# Reading substitutions at a minibinder's interface with a DUF7674 protein

The starting design is a helical minibinder of 85 residues that lays its second helix against a DUF7674 domain-containing protein from Actinomycetota. The target sequence may represent just one domain of that protein.

Target: MSASTVAAIGGLVDAHRELTPVLAEHLQDNDGELLPHLVMADIVRWLVDHRETDPEVCQSILEWLEREYTRGPEDVRGLITVSGVELIPDPGQPGSELRDLLGPELKRVDPWLV

Starting design: SIEEAKKNLREGFKEKREKYGSGEHLEGMKSFVFALFLAGLYILSPELAKEKEEEARKVVDEKSEEPIKEGDVEGIIKELEKLAQ

Modelled complex:
């Protein structure tokens, strides 16, 4: 994996300390190895699990992803698209409403909103 | 364990530096090292990570320059050992 995707995960967790347990569990489960696409997928699960208890945090995290998608290199955009937006639950499932919080650039890559 | 936290810091930094040696790729390195450091504290104890969050930020800021070097990471690892006691 690219170091840009590793740096994006680091930046996200630094900006949103609520995600520290997600990163810690990932590292424990993967023998200390950071796999950005797996961490991002786990972050989406965190968003689903906390969308009702921490709606403002979830919105802030999605806004952070919008900014990094807009300004980041191709591999970071791929990380956010493939392991982020595309893993938001399908319409009709719990958590699909997270797509309502996507900024304009991420909505354009959402397979359900395109 | 403390050994897992130290491994994460060394390997994460080494992987990023080896793949991206330019200064532009190192701009987010402090945030990355801080995130790994805090995750390491959390692995030891969630209470420790919460208690020492501000001190951990100071450690990373004080022990590293921009761009962060391997020697800076070793200094940060020594501080991790101190905070874990």
């Amino acid at each position: 994996m690219s170091a840009s995707t590793v740096a994006a995960i680091g930046g996200l967790v630094d900006a949103h300390r609520e995600l520290t347990p997600v990163l810690a569990e990932h590292l424990q489960d993967n023998d200390g190895e950071l796999l950005p696409h797996l961490v991002m997928a786990d972050i989406v699960r965190w968003l689903v699990d906390h969308r009702e208890t921490d709606p403002e945090v979830c919105q802030s995290i999605l806004e952070w992803l919008e900014r990094e998608y807009t300004r980041g290199p191709e591999d970071v955009r791929g990380l956010i698209t493939v392991s982020g937006v595309e893993l938001i639950p399908d319409p009709g499932q719990p958590g699909s409403e997270l797509r309502d919080l996507l900024g304009p650039e991420l909505k354009r890559v959402d397979p359900w909103l395109v | 364990s403390i050994e897992e936290a130290k491994k994460n810091l060394r390997e994460g930094f080494k992987e990023k530096r080896e793949k991206y040696g330019s200064g532009e790729h190192l701009e987010g390195m402090k945030s990355f090292v801080f995130a790994l450091f805090l995750a390491g504290l959390y692995i030891l104890s969630p209470e420790l990570a919460k208690e020492k969050e501000e001190e951990a930020r100071k450690v990373v800021d004080e022990k590293s320059e921009e761009p962060i070097k391997e020697g800076d990471v070793e200094g940060i690892i020594k501080e991790l050992e101190k905070l874990a006691q």

Residues below belong to the binder unless marked as the target's. Along helix 2, Ser31 hydrogen-bonds to target Asp14, while Phe32, Phe34, Ala35, Leu38, Ala39, Tyr42 and Ile43 form a largely nonpolar contact face. Helix 1 reaches the target's N-terminus and its loop at Asp31 and Gly32. From helix 3, Glu53 and Arg57 form salt bridges with target Arg17 and Asp14, respectively.

Every structure and every shift in binding here is a computed prediction, unchecked by experiment. Each variant is built from and compared with the best design so far, called the reference, which at first is the starting design.

## F34R and A39N

Phe34 rests against target Asp14 and Arg17, and Ala39 against target Leu23 and Ala24. What happens when both become polar?

The pair is predicted to weaken binding, and the variant cannot be placed reliably on the target. Arginine may be repelled by target Arg17, or asparagine may fit poorly in a tight nonpolar spot.

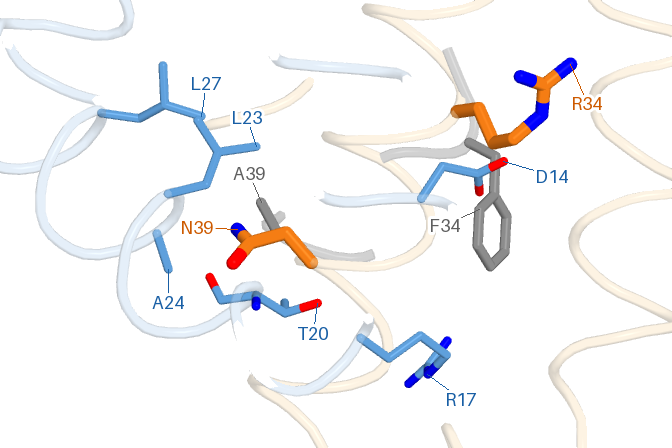
F34R and A39N near target Asp14, Arg17, Leu23 and Ala24, with old side chains gray, new ones orange and target residues blue. The close-ups each come from a single predicted structure, whose polar contacts are dashed; some don't hold up in repeat predictions, and the text doesn't count them.

## H25E, S31G and F34H

His25, in a loop, grazes target Ser4, while Ser31 and Phe34 both meet target Asp14. How do glutamate, glycine and histidine compare?

Predicted binding is essentially unchanged, so the reference stays. Glu25 brushes target Ala3, Gly31 gives up the hydrogen bond, and His34 keeps target Asp14 but leaves Arg17. Tyr20 gains a hydrogen bond to the backbone of target Ser2, which may offset the losses.

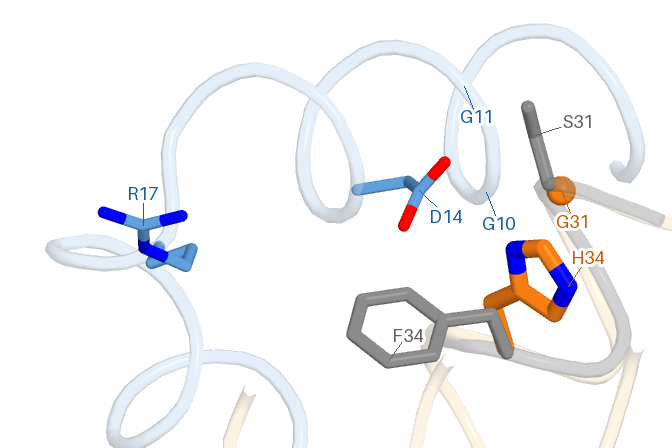
S31G and F34H beside target Gly10, Gly11, Asp14 and Arg17.

## Y20I and Y42F

Tyr20 covers target Ser2 and Ala3 and hydrogen-bonds to the latter's backbone, while Tyr42 lies across target Thr20, Pro21 and Ala24. What follows from making both side chains purely hydrocarbon?

Binding is predicted to weaken, with no dependable model of the complex. Losing either hydroxyl, or the ring at position 20, could be responsible.

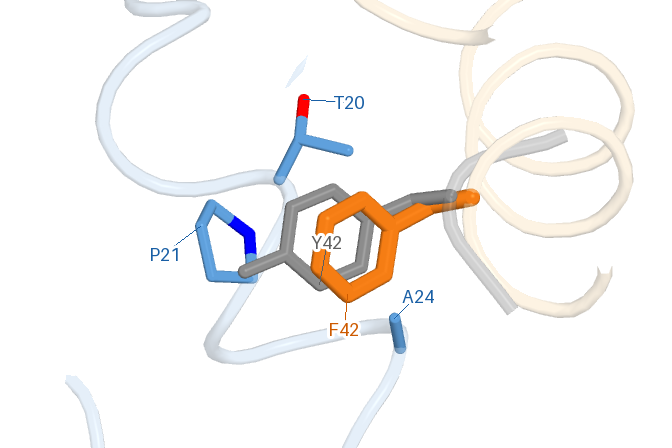
Y42F overlaid on the reference pose, with target Thr20, Pro21 and Ala24.

## S31Y and R57N

Ser31 and Arg57 converge on target Asp14, through a hydrogen bond and a salt bridge. How does the site respond to tyrosine and asparagine?

These substitutions are predicted to weaken binding, and the binder's position becomes uncertain. Tyrosine is probably bulky for this close approach, and short, neutral asparagine cannot make a salt bridge.

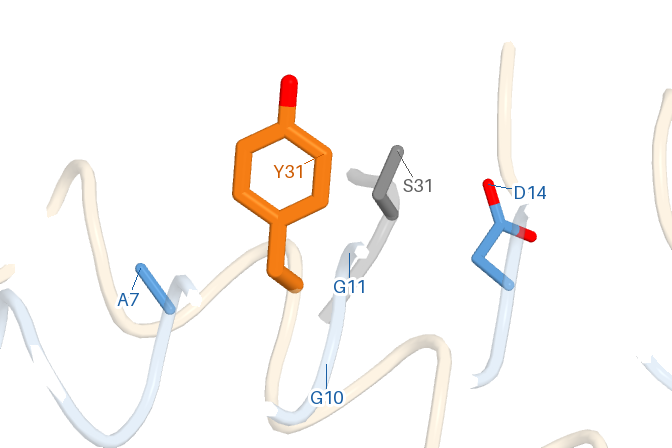
S31Y near target Ala7, Gly10, Gly11 and Asp14.

## A35Y and E53D

Ala35 sits on target Val13, and Glu53 pairs with target Arg17. What if the first grows and the second shortens?

The prediction is weaker binding, without a settled arrangement. Aspartate preserves the charge, so crowding by a large ring in the middle of the face is the likelier cause, though neither change is tested alone.

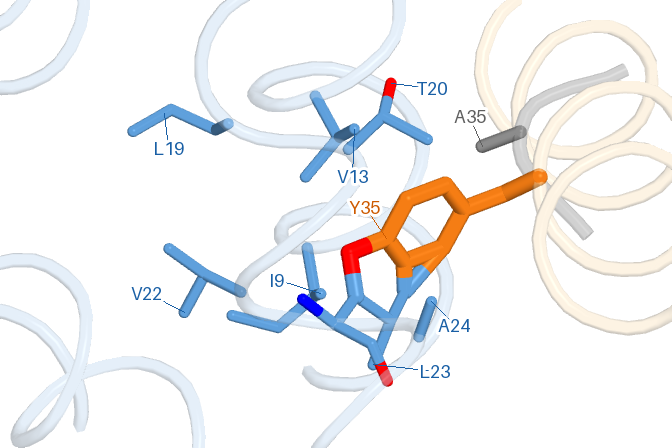
A35Y among target Ile9, Val13, Thr20 and Leu23.

## Y20T and E53Y

Tyr20 meets the target's N-terminus, and Glu53 both leans on target Arg17 and complements its charge. What comes of removing a ring at one site and adding one at the other?

This variant is predicted to weaken binding. No trustworthy contacts emerge to explain it, but threonine may be too short to cover target Ala3.

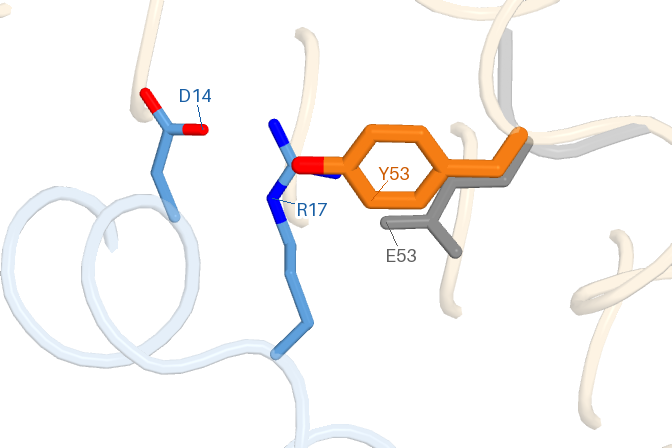
E53Y overlaid on the reference pose, with target Asp14 and Arg17.

## Y20F and S31G

Tyr20 hydrogen-bonds to the backbone of target Ala3, and Ser31 to target Asp14. How does the design fare without their hydroxyls?

Modelled binding weakens, and the placement is unreliable. Gly31 is tolerated in the earlier combination, where Tyr20 gains a hydrogen bond, so the cost may come from giving up both polar anchors with nothing in return.

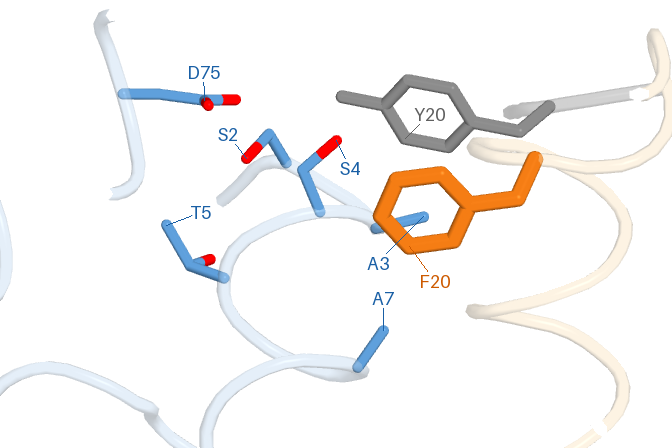
Y20F overlaid on the reference pose, with target Ser2, Ala3 and Ser4.

## F34Y and E53Y

Phe34 and Glu53 both touch target Arg17, from helices 2 and 3. What does a tyrosine at each position do?

Together they are predicted to weaken binding, leaving the complex poorly defined. The added hydroxyl at position 34 may be hard to accommodate, or the tyrosines may compete for room.

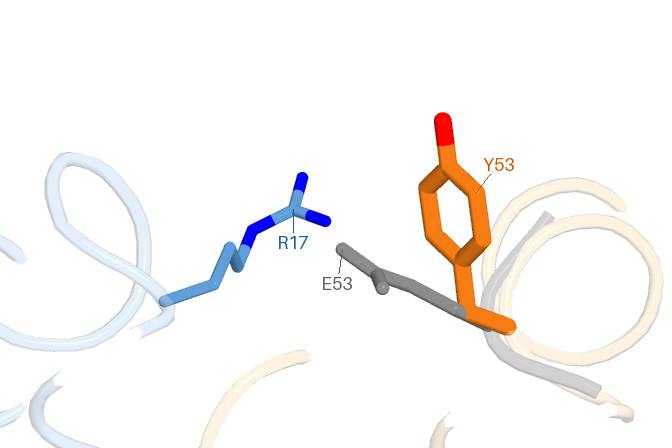
E53Y overlaid on the reference pose, with target Arg17.

## K7E, A39L and E53L

Lys7 hydrogen-bonds to the backbone of target Asp31, Ala39 nestles against target Leu23 and Ala24, and Glu53 bridges to target Arg17. What is the effect of a charge reversal and two leucines?

Binding is expected to weaken, and no clear docking emerges. Glutamate could be repelled by target Asp31, Leu39 could overfill its space, and Leu53 cannot pair with a charge.

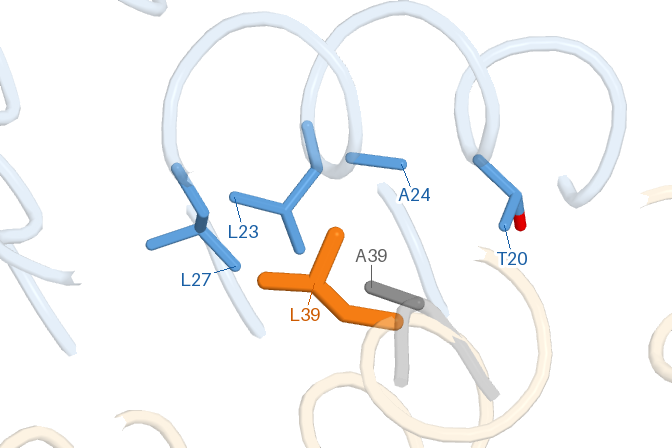
A39L overlaid on the reference pose, with target Thr20, Leu23, Ala24 and Leu27.

## F32I, L38M and E53K

Phe32 contacts target Val6 and Leu34, Leu38 contacts target Thr20, and Glu53 faces target Arg17. What if the nonpolar shapes change and the charge flips?

The set is predicted to weaken binding, with the bound geometry unresolved. Lysine would put a positive charge beside target Arg17, and isoleucine may not span the patch that phenylalanine covers.

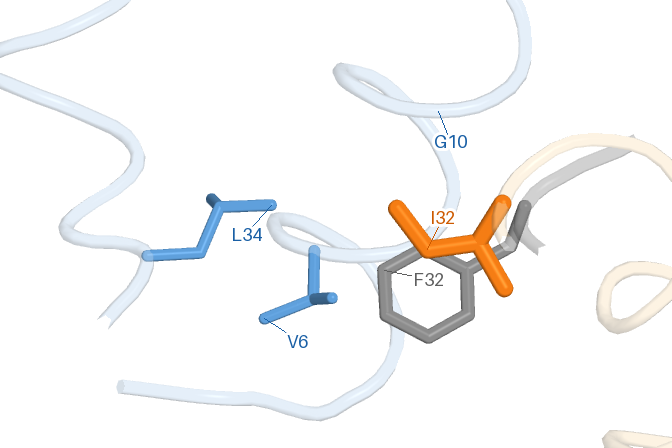
F32I beside target Val6, Gly10 and Leu34.

## K16L and Y20F

Lys16 and Tyr20 both lie against target Ala3, with the tyrosine also bonded to its backbone. How does a less polar version of this stretch of helix 1 behave?

It is predicted to strengthen binding and becomes the reference. Leu16 keeps the contact with target Ala3, while Phe20 has no consistent partner. Leucine plausibly suits this nonpolar spot better than a charged lysine, although its contribution is not isolated. Since Y20F also appears in a variant with weaker predicted binding, its companion substitution seems to matter.

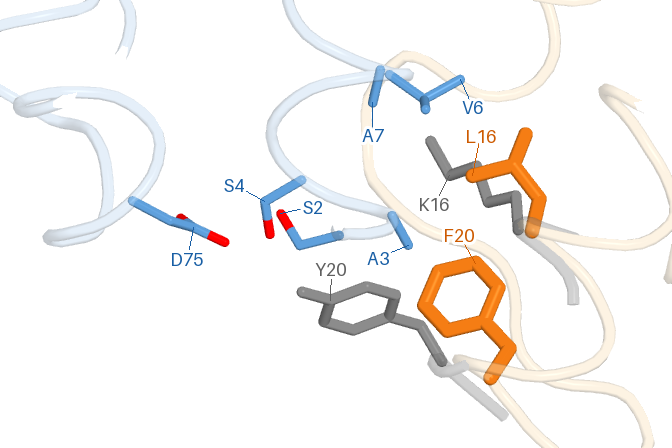
K16L and Y20F near target Ser2, Ala3, Val6 and Ala7.

## E4V, K7R and S31A

In the new reference, Glu4 and Lys7 only skim target Gln28 and Asp31, respectively, and Ser31 still hydrogen-bonds to target Asp14. What do valine, arginine and alanine bring?

They are predicted to weaken binding sharply, and the binder finds no convincing position. Alanine cannot make serine's hydrogen bond, but neither can the glycine tolerated earlier, so the helix 1 changes may share the cost.

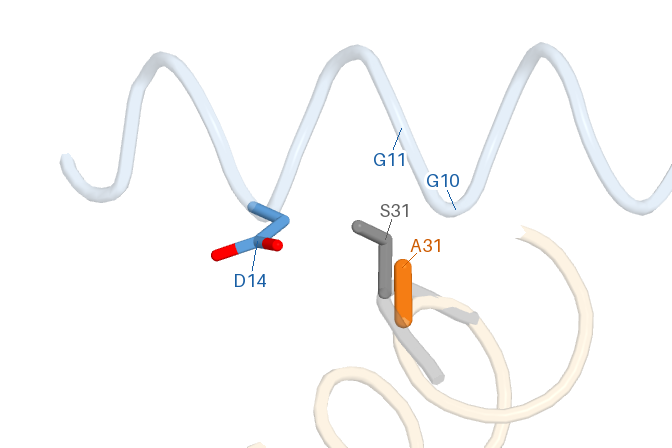
S31A overlaid on the reference pose, with target Gly10, Gly11 and Asp14.

## E27M and Y42R

Glu27 lightly touches target Ala7 and Arg71, while farther along helix 2, Tyr42 covers target Thr20, Pro21 and Ala24. How do methionine and arginine serve here?

Predicted binding weakens greatly, with no reliable structure to inspect. A flexible, charged arginine is probably a poor substitute for a flat ring on this patch, though removing the acid near target Arg71 may also count.

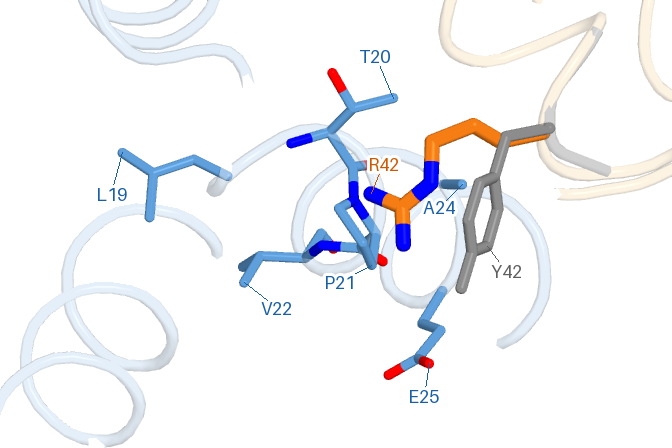
Y42R overlaid on the reference pose, with target Thr20, Pro21, Ala24 and Glu25.

## E4Q and L36R

Glu4 sits at the fringe of target Gln28, and Leu36 presses against target Leu27. What happens when the first loses a charge and the second gains one?

This pair is predicted to weaken binding severely, and the mode of contact is uncertain. Burying arginine against a leucine would be costly, which makes L36R the more plausible cause without ruling out E4Q.

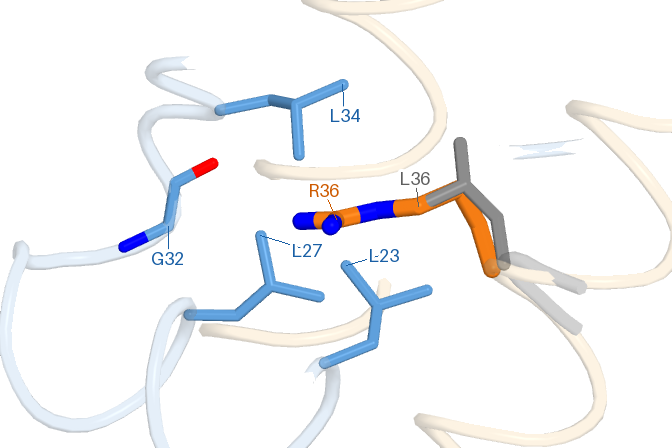
L36R overlaid on the reference pose, with target Leu23, Leu27 and Leu34.

## N8A, K19E and L36M

Asn8 touches target Leu27 and Gly32 and hydrogen-bonds to the glycine's backbone. Lys19 rests on target Ala3, and Leu36 on target Leu27. Where do alanine, glutamate and methionine take the design?

They are predicted to strengthen binding greatly, and all three are carried forward. Ala8 stays on target Leu27, Glu19 stays on target Ala3, and Met36 reaches target Leu23. Glu4 now settles against target Leu27, Asp31 and Gly32, while Phe32 loses contact with target Gly10.

The smaller residue at position 8 may let helix 1 approach the target's loop, and flexible methionine may fit well among the leucines. The three changes arrive together, so their shares are unknown.

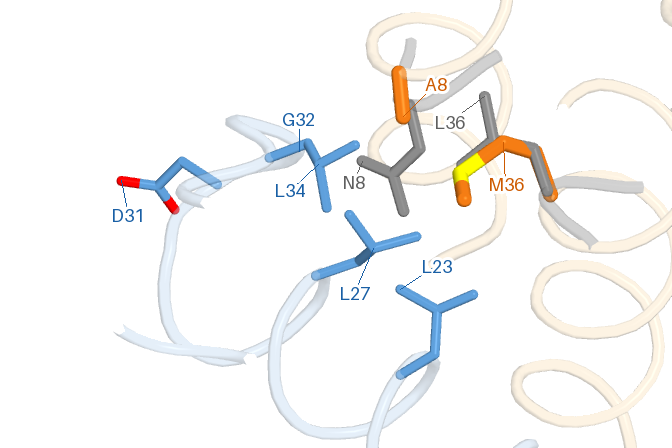
N8A and L36M near target Leu23, Leu27, Asp31 and Gly32.

## S1A, F20L and S31A

Ser1 just reaches target Gln28, Phe20 now lies on target Ala3, and Ser31 holds its hydrogen bond to target Asp14. How does the reference respond to trimming all three?

The result is a large predicted weakening of binding. Ala1 makes no lasting contact, Leu20 only grazes target Ala3, and Ala31 touches target Asp14 without bonding to it. Phe32 regains target Gly10, apparently to little benefit. Both variants containing S31A fare very poorly, which casts suspicion on alanine here, though neither isolates it.

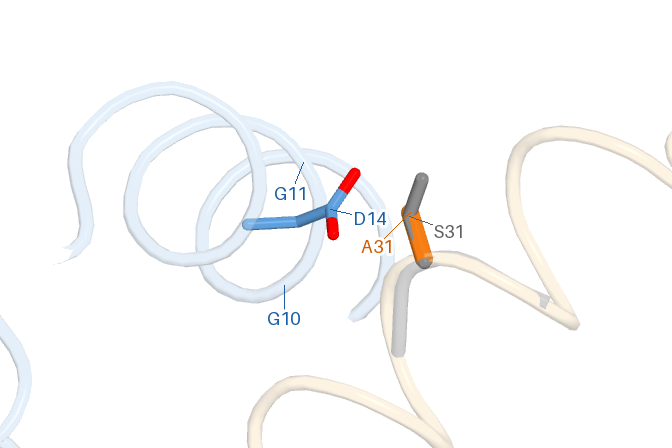
S31A beside target Gly10, Gly11 and Asp14.

## F20M, E53D and R57E

Phe20 contacts target Ala3, and Glu53 pairs with target Arg17. Arg57 pairs with target Asp14 but also lies near the like charge of target Arg17. What comes of replacing the ring and rearranging these charges?

Binding is predicted to weaken. Asp53 preserves the salt bridge but not the packing, Met20 and Glu57 lose steady contact, and Leu38 comes off target Thr20. Relieving the repulsion between arginines seems not to repay these losses.

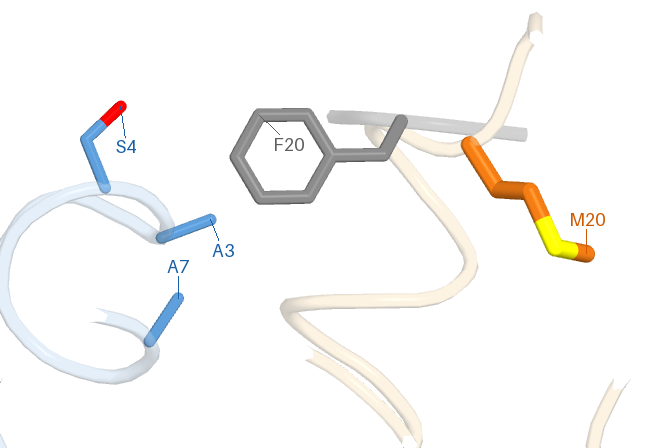
F20M near target Ala3, Ser4 and Ala7.

## K50E and E53Y

Lys50 has no regular contact with the target, while Glu53, a turn along helix 3, supplies both packing and a salt bridge to target Arg17. What do a glutamate and a tyrosine do in their places?

The pair is predicted to strengthen binding and is kept. Glu50 takes over the salt bridge, and Tyr53 lies against target Arg17. That arginine no longer touches Phe34 or sits close to Arg57.

Earlier variants with E53Y supply no replacement acid and are predicted to weaken binding. This suggests that tyrosine suits the site when a neighbor provides the charge, although those variants differ elsewhere too.

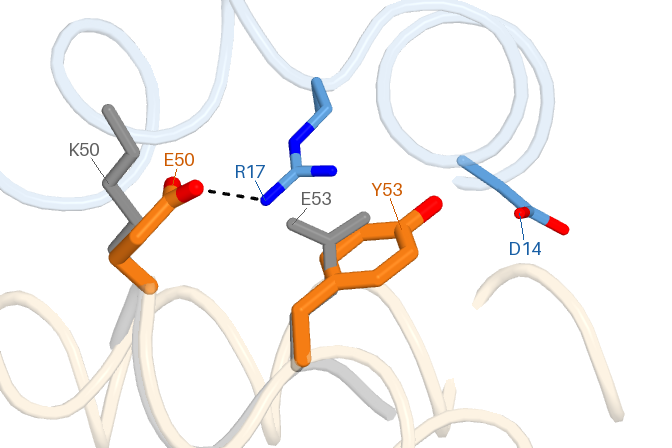
K50E and E53Y beside target Asp14 and Arg17.

## The resulting design

The best design overall carries N8A, K16L, K19E, Y20F, L36M, K50E and E53Y. It is predicted to bind far more strongly than the starting design, and its interface is modelled with confidence.

Final design: SIEEAKKALREGFKELREEFGSGEHLEGMKSFVFAMFLAGLYILSPELAEEKYEEARKVVDEKSEEPIKEGDVEGIIKELEKLAQ

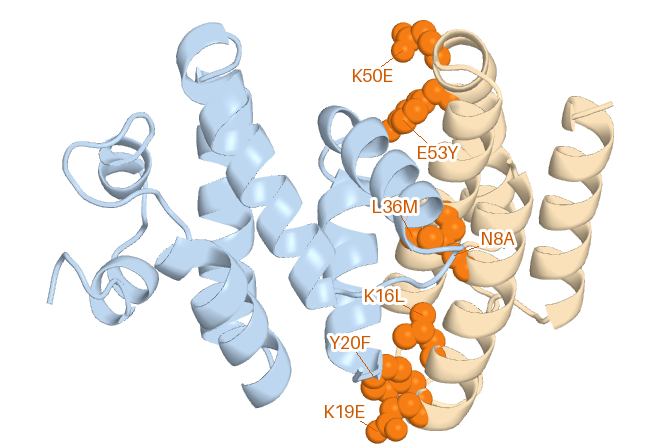
The whole final complex, with the target pale blue, the binder pale orange and side chains that differ from the start as orange spheres.

## What this target wants from a binder

The predictions favor a largely nonpolar helix 2 that mixes small and large side chains. Ala35 and Ala39 sit where the target comes close, Phe32 covers target Val6 and Leu34, Met36 meets target Leu23, and Tyr42 lies over target Pro21. Phe34, Leu38 and Ile43 complete the face. On helix 1, the favored combination has a small Ala8 by target Leu27, Glu4 and Lys7 at the target's loop, and Leu16, Glu19 and Phe20 around target Ala3.

At the charged patch, the predictions favor a partner for each charge. Ser31 and Arg57 engage target Asp14, while target Arg17 takes an acid on helix 3, best supplied here by Glu50 alongside an aromatic Tyr53.

They disfavor variants with bulk at positions 31, 35 or 39, alanine at 31, a nonaromatic residue at 20, arginine at 34, 36 or 42, or no opposite charge for target Asp14 or Arg17. Because every variant combines substitutions, these preferences for individual positions remain inferences.